Target, an HTH hxlR-type domain-containing protein from Alphaproteobacteria: MTYQPKRAPLEPCPVEEVLSIIGGKWKARILLLTSLGHETFSALGKMLPDAPDQVLATQLKALVDDGMLTKSAPTSVNGAGARYALTTDGQSMMTLLDSISDWGMARLEAKGHGWIPPGEKAA

Starting binder, a nanobody: QVQLVESGGALVQPGGSLRLSCAASGFISSDASERWYRQAPGKEREWVAGMIKQLGLYSYEDSVKGRFTISRDDARNTVYLQMNSLKPEDTAVYYCNVGSDDDYWGQGTQVTVSS

Predicted starting complex, target first:
């Protein structure tokens, strides 16, 4: 009655590598907000109120581990939060996300859905 | 390499308006982010506003919402910060940043709000 895998794990393709980095509902949003200048856990949490704190922390750690963000140590004695910033790879990922967003927006509009981005629209 | 030059800072009275400019030399990707920061004497630099124009995304620090507007003129390769209803606590050196979180911070432009 011992479980045995039927085959070895698949070798990753380039698209799967990208999806492993930005997949899910939070990672792309986090990258967009960080790009706009929301650099702390508190600032990001304020902009993503539906993400539980434990989820946000896990997503940020994954983005740092995948090389999309850097995490700077706090400079305050009283434990001001760490600051996150896009790396060079993170910035190049933003170019890819822009293309993905354009494609996805056309499909959402065709379905009659509006998408409200995490930032503010121009007046 | 993009070089950035901030300008437009001045001494203004409370309630006044200014428009800051950030002229960029070189190419700026249409999907690049543009951000404004400020640093008051003796304080850490703080984020003020950010924009990803191609995505129509804009974001502002709470104390400036409704008063400040970030924008870009692609023809002039220039980023702006329109500042209205200025308050003494807006007094700072203002810096722009484009496309990365590199440590390049030019001289900035001084905004002073006082009676």
């Amino acid at each position: 009655m011992t479980y045995q895998p039927k085959r070895a794990p698949l070798e990753p393709c380039p698209v799967e590598e990208v999806l492993s980095i930005i997949g899910g509902k939070w990672k792309a949003r986090i990258l967009l907000l960080t790009s706009l200048g929301h650099e702390t856990f508190s600032a990001l949490g304020k902009m993503l109120p539906d993400a539980p704190d434990q989820v946000l922390a896990t997503q940020l750690k994954a983005l740092v581990d995948d090389g999309m963000l850097t995490k700077s140590a706090p400079t305050s004695v009283n434990g001001a939060g760490a600051r996150y910033a896009l790396t060079t790879d993170g910035q190049s990922m933003m170019t890819l996300l822009d293309s993905i967003s354009d494609w996805g927006m056309a499909r959402l509009e065709a379905k009659g859905h509006g998408w409200i981005p995490p930032g503010e629209k121009a007046a | 390499q993009v070089q950035l030059v901030e300008s437009g800072g001045a001494l203004v009275q409370p309630g006044g308006s200014l428009r800051l400019s950030c002229a960029a030399s070189g190419f700026i990707s249409s999907d690049a982010s543009e951000r404004w920061y400020r640093q008051a004497p003796g304080k850490e630099r703080e984020w003020v506003a950010g924009m990803i124009k191609q995505l129509g995304l804009y974001s502002y620090e709470d104390s400036v919402k409704g008063r400040f507007t970030i924008s870009r003129d692609d023809a002039r390769n220039t980023v702006y910060l329109q500042m209205n209803s200025l308050k003494p606590e807006d007094t700072a050196v203002y810096y722009c940043n484009v496309g990365s979180d590199d440590d390049y911070w030019g001289q900035g432009t001084q905004v002073t709000v006082s009676s």

The site on the target comprises a helical stretch from Leu32 to Leu36, the following loop with His38 and Glu39, a second helix bearing Gln91, Thr95 and Asp98, and a loop around Pro117 and Glu120. Numbering runs sequentially along each chain, without an antibody scheme. All structures and binding effects described here are computed and would need experiments to confirm them. Each mutant is built on, and compared with, the best design so far, called the template.

The first mutant, Q54S+L57M, alters CDR2, where Gln54 hydrogen-bonds to target Asp98 and Leu57 lies against target Leu32, Leu36 and Pro117. With these changes in place, predicted binding rises, and the mutant becomes the template. Ser54 only grazes Asp98, while Met57 keeps both leucines and reaches Pro118 in place of Pro117. Flexible methionine may suit this nonpolar patch, although either change could be responsible.

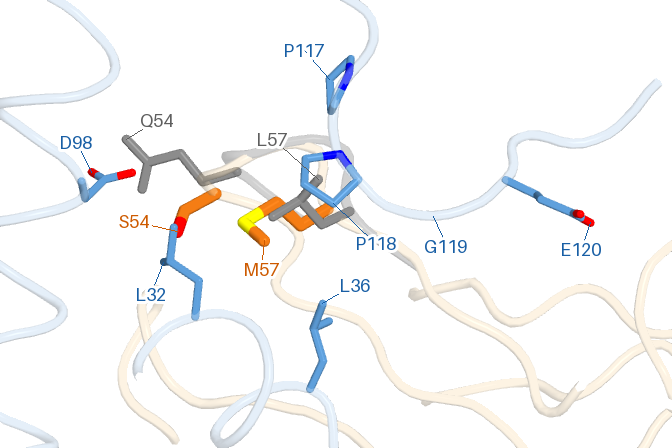
Q54S+L57M near target Leu32, Leu36, Asp98 and Pro118, with old side chains gray, new ones orange and target residues blue. Only one of the repeated predictions is pictured each time, with dashes for its possible hydrogen bonds; the text counts only contacts that most of the models share.

In G50Y+L55S+S59E+D101N, the original Gly50 grazes target Leu36, Leu55 rests on target Asp98, and Ser59 and Asp101 hydrogen-bond to target His38 and Thr88, respectively. For this mutant, the computed affinity declines sharply. No reliable pose emerges; crowding by tyrosine at a former glycine is one possible cause among several.

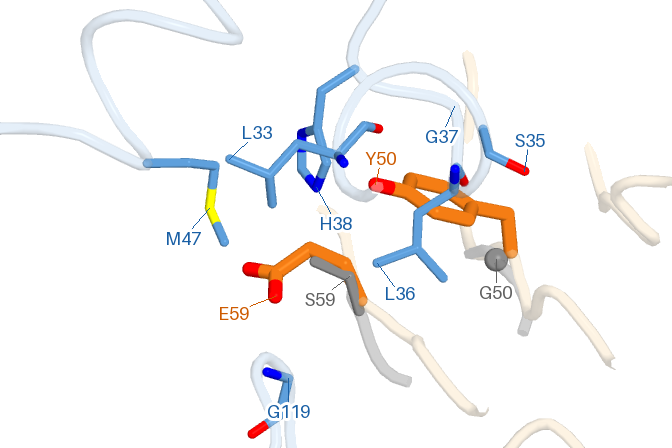
G50Y and S59E overlaid on the template pose near target Leu36 and His38.

S33G+S59A removes the hydroxyls of two serines, which hydrogen-bond to target Ser35 and His38, respectively. In the model, the pair seems to hurt binding. Gly33 bonds to Ser35 through its backbone, but Ala59 cannot keep the His38 bond, and the binder's Ala59, Arg35 and Trp47 all lose their packing on target Leu36. A looser hold on this region may explain the decline.

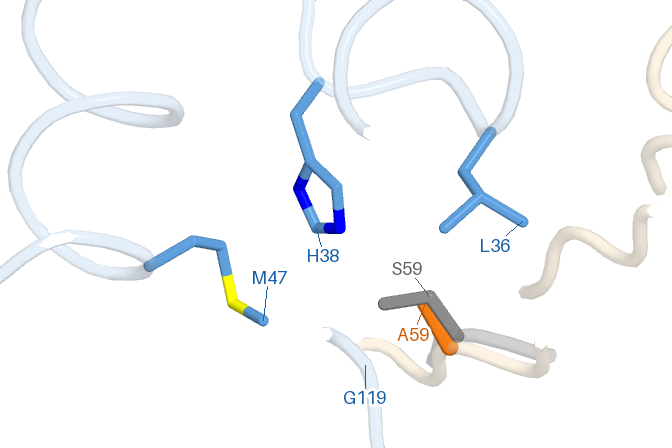
S59A beside target Leu36 and His38.

S33A+G99L again replaces the serine bonded to target Ser35, along with a CDR3 glycine that has no steady contact. Under these changes, the interface is expected to become stronger, and both are carried forward. Ala33 still packs on Ser35, while Leu99 covers target Leu86 and Gln91 and forms a backbone hydrogen bond to the latter. The added nonpolar surface plausibly helps, and the hydroxyl at binder position 33 appears dispensable.

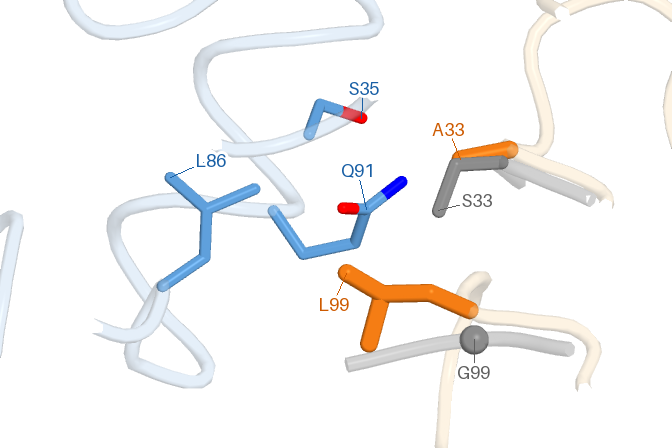
S33A+G99L with target Ser35, Leu86 and Gln91.

R35Q+M57V alters two well-connected residues. Binder Arg35 bonds to the backbone of target Ser35, packs on Leu36 and forms a salt bridge with Glu39, while Met57 spans the target's leucine and proline patch. With this pair in place, predicted binding falls steeply. The model finds no dependable pose, perhaps because glutamine lacks the charge and valine the reach.

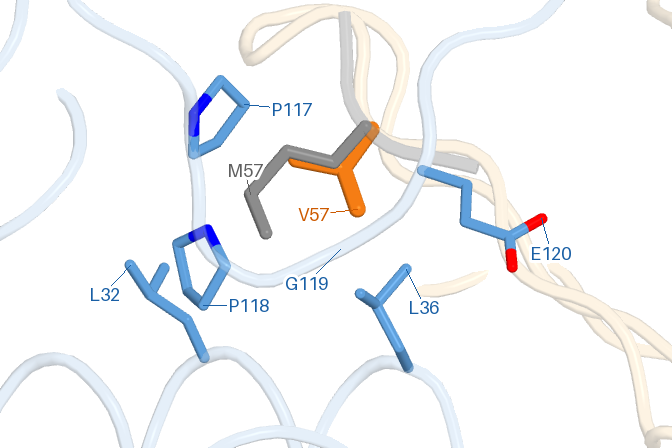
M57V overlaid on the template pose near target Leu32, Leu36, Pro117 and Pro118.

R35S+Y58V replaces the same arginine together with Tyr58, which pairs backbone to backbone with target Glu120 and lies on Lys121 and Ala122. The modelled affinity again declines sharply, and no convincing pose remains. The loss of Arg35 is a shared suspect, though the smaller side chain at 58 may contribute.

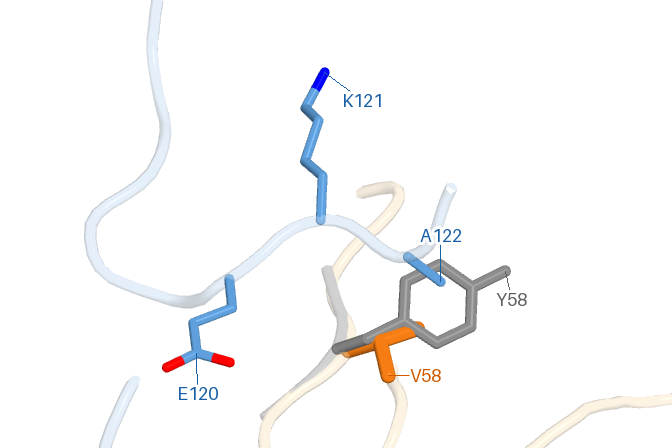
Y58V overlaid on the template pose beside target Glu120, Lys121 and Ala122.

D102G removes a CDR3 carboxylate with no steady target contact. The change seems not to matter for predicted binding, and the template stays. Gly102 merely brushes target Gln91, consistent with a peripheral position.

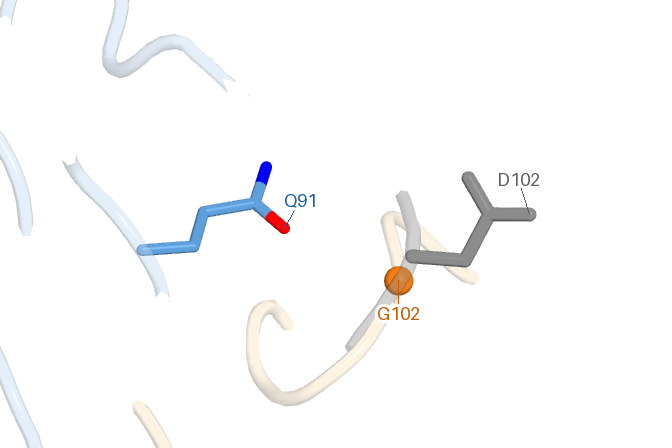
D102G near target Gln91.

L55R puts a positive charge in place of the leucine resting on target Asp98. Under this change, the computed interface becomes weaker. Arg55 forms salt bridges with target Asp98 and Asp102 and bonds to Ser101, but binder residues 31, 54 and 99 lose hydrogen bonds to target Thr95, Asp98 and Gln91. The new pairings apparently fail to repay this disruption and the cost of stripping water from charged groups.

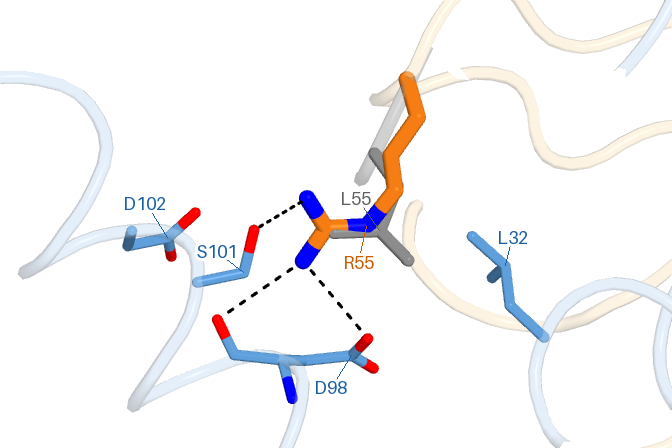
L55R with target Leu32, Asp98, Ser101 and Asp102.

L55F replaces the same leucine with an aromatic residue. With it in place, predicted binding rises, and the mutant becomes the template. Phe55 retains the contact with target Asp98 and extends to Leu32, Leu97 and Ser101, while binder Asp31 gains contacts with target Thr95. The ring probably fills a largely nonpolar recess between the helices better than leucine does.

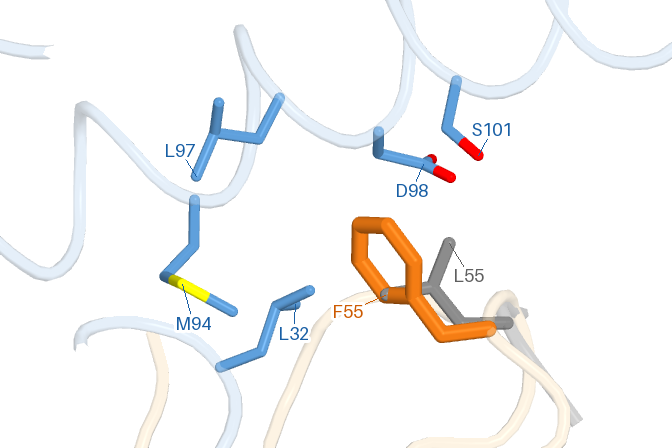
L55F among target Leu32, Leu97, Asp98 and Ser101.

D102G is repeated on this template, where binder Asp102 still has no steady partner. The computed affinity holds steady, and the change is not kept. The glycine makes no lasting contact either.

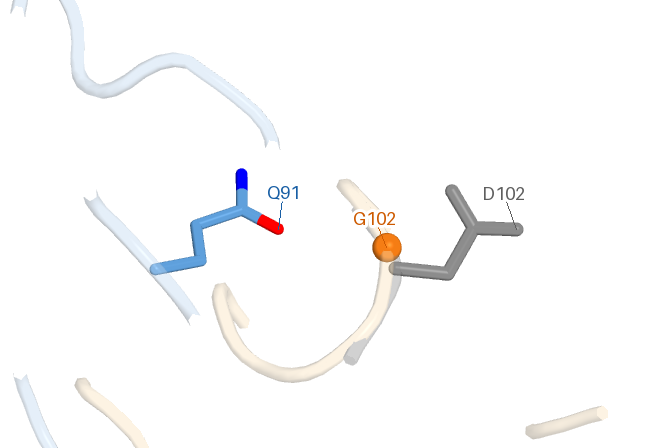
D102G and target Gln91.

G50V+F55E+G56L+S59E replaces the Phe55 ring, the serine bonded to target His38, and glycines that graze target Leu36 and Pro117. The combination seems to hurt predicted binding severely, leaving no reliable pose. Glu55 would bring negative charge beside target Asp98, and bulk at either glycine could distort CDR2, but these effects cannot be separated.

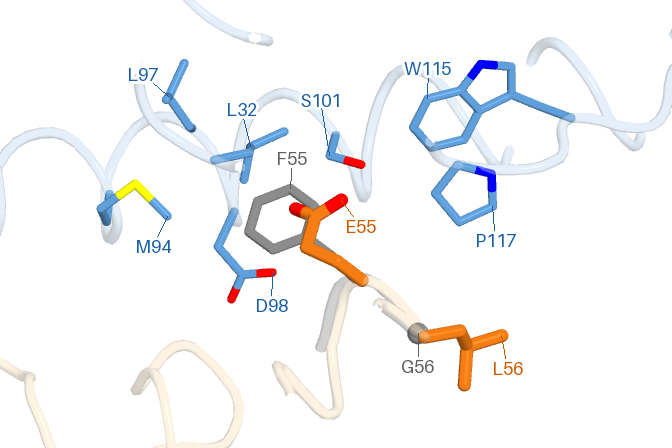
F55E and G56L overlaid on the template pose near target Leu32, Asp98 and Pro117.

G50V+S100T enlarges residues that only lightly touch target Leu36 and Gln91, respectively. Under these changes, the interface is expected to become much weaker. No credible pose is found, which such slight contacts do not explain. Every mutant replacing Gly50 fares similarly, suggesting little room there, although that position is never changed alone.

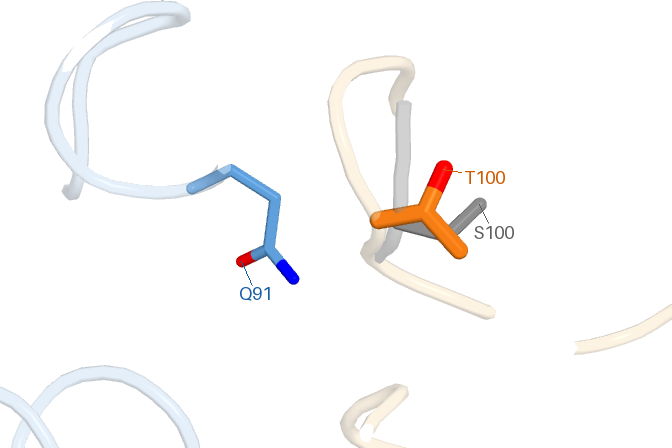
S100T overlaid on the template pose beside target Gln91.

D31E+A33N+R35P+I52V alters the aspartate bonded to target Thr95, the alanine on target Ser35, the arginine paired with target Glu39, and the isoleucine on target Leu36. With these in place, modelled binding falls steeply. The pose shifts: Glu31 still bonds to Thr95 and Val52 gains neighbors, but Asn33 scarcely meets the target and Pro35 packs only on Gly37. Losing the arginine's polar contacts is a likely factor, and proline may also strain the strand.

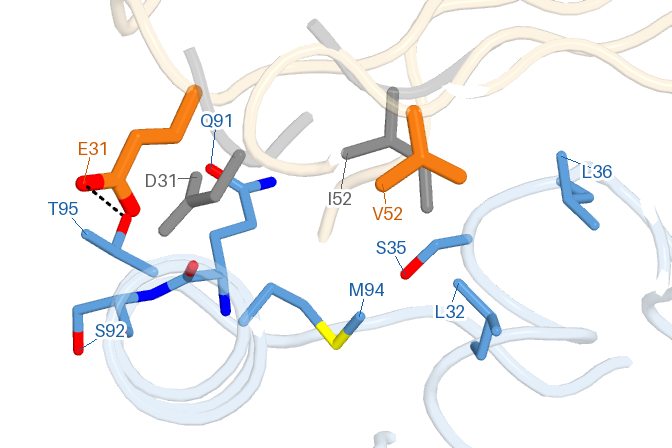
D31E and I52V near target Leu32, Leu36, Gln91 and Thr95, with the old binder overlaid on the new pose.

M51A+F55Y shortens a methionine that grazes target Leu36 and adds a hydroxyl to the ring lying between the target helices. For this mutant, the predicted affinity declines. Tyr55 keeps the ring's packing and adds hydrogen bonds to the backbone of target Met94, Leu97 and Asp98, while Ala51 remains marginal, so the contacts do not explain the loss. Burying the hydroxyl may be costly, or Met51 may support the binder's loop.

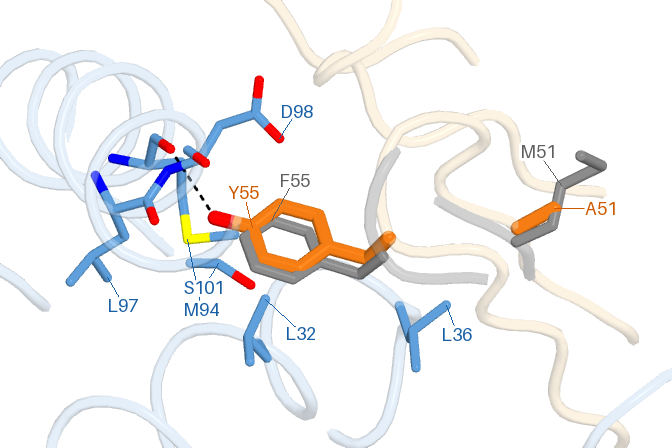
M51A+F55Y with target Leu36, Met94, Leu97 and Asp98.

R35Q+M57I removes the arginine's salt bridge to target Glu39 and replaces the methionine lying on target Leu32, Leu36, Pro117 and Pro118. In the model, this seems to hurt binding greatly, and no pose is trustworthy. Isoleucine does no evident good where valine was tried, so either the missing arginine or branching near the backbone at 57 could be responsible.

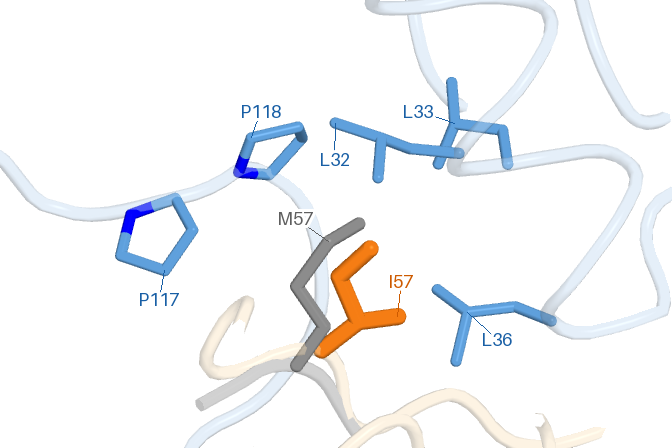
M57I overlaid on the template pose near target Leu32, Leu36, Pro117 and Pro118.

S30N+M51V+F55M+S59Y changes Ser30 and Met51, which skim target Asp98 and Leu36, along with the well-packed Phe55 and the serine bonded to target His38. Under this set, the computed interface becomes far weaker, with no dependable pose. Loss of the ring and crowding by Tyr59 are both plausible causes.

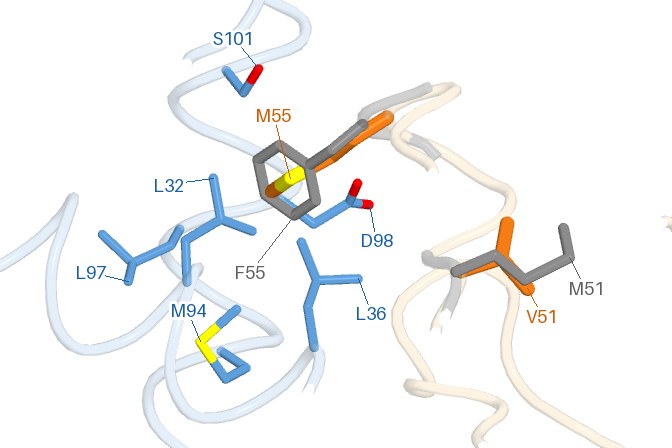
M51V and F55M near target Leu32, Leu36, Leu97 and Asp98.

D31N+E34T+D101G+D102G removes four acidic side chains from the binder. Asp31 bonds to target Thr95 but sits near the like charge of Asp98, Asp101 grazes target Gln91, and the other two lack steady contacts. With these changes in place, predicted binding rises, and the mutant becomes the template. Asn31 hydrogen-bonds to Asp98, both glycines bond to Gln91 through their backbones, and Thr34 makes no steady contact. Relief of repulsion and a more pliable CDR3 are likely contributors, though only D102G has been tested alone, without apparent effect.

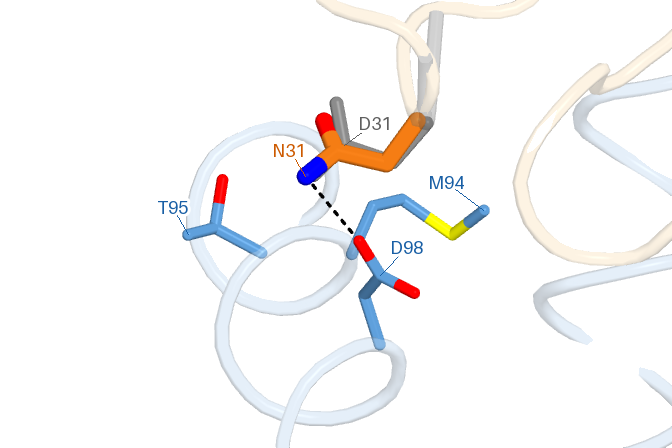
D31N beside target Met94, Thr95 and Asp98.

S30K+N31D+I52L+M57L alters Ser30 and Asn31, which respectively graze and bond to target Asp98, and Ile52 and Met57, which both cover target Leu32 and Leu36. The modelled affinity holds steady, and the template is retained. Lys30 forms a salt bridge with Asp98, Asp31 returns to Thr95, and the new leucines pack more widely, but binder Tyr37 and Lys65 lose their links to target Glu39 and Glu120. Gains and losses may simply cancel.

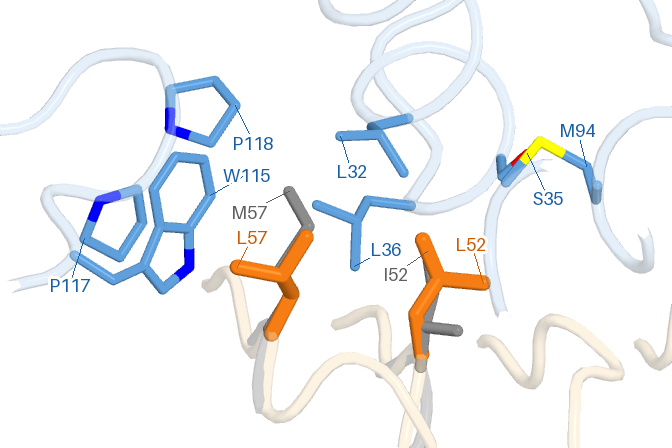
I52L and M57L among target Leu32, Leu36, Met94, Trp115 and Pro117.

The best design overall therefore carries D31N+S33A+E34T+Q54S+L55F+L57M+G99L+D101G+D102G. It has a confidently modelled interface and is predicted to bind far better than the starting nanobody.

Final sequence: QVQLVESGGALVQPGGSLRLSCAASGFISSNAATRWYRQAPGKEREWVAGMIKSFGMYSYEDSVKGRFTISRDDARNTVYLQMNSLKPEDTAVYYCNVLSGGDYWGQGTQVTVSS

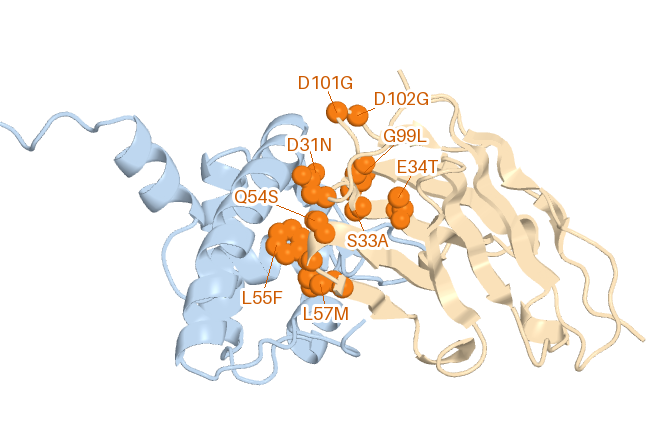
The final complex, with the target pale blue, the binder pale orange and side chains that differ from the start shown as orange spheres.

The predictions favor a binder that covers target Leu32 and Leu36 with nonpolar side chains: Trp47, isoleucine or leucine at 52, methionine or leucine at 57, and phenylalanine at 55, the only substitution that improves predicted binding when tested alone. Around this core they favor binder Arg35 and Tyr37 facing target Glu39, Ser59 at target His38, a small residue at 33, and neutral polar residues at 31 and 54 beside target Asp98. In CDR3, Leu99 followed by small residues lets the backbone engage target Gln91. They disfavor charge at 55 and, on the less certain evidence of combined changes, replacing Arg35 or Ser59 or enlarging Gly50. Additional salt bridges and hydrogen bonds do not by themselves bring a predicted gain against this target.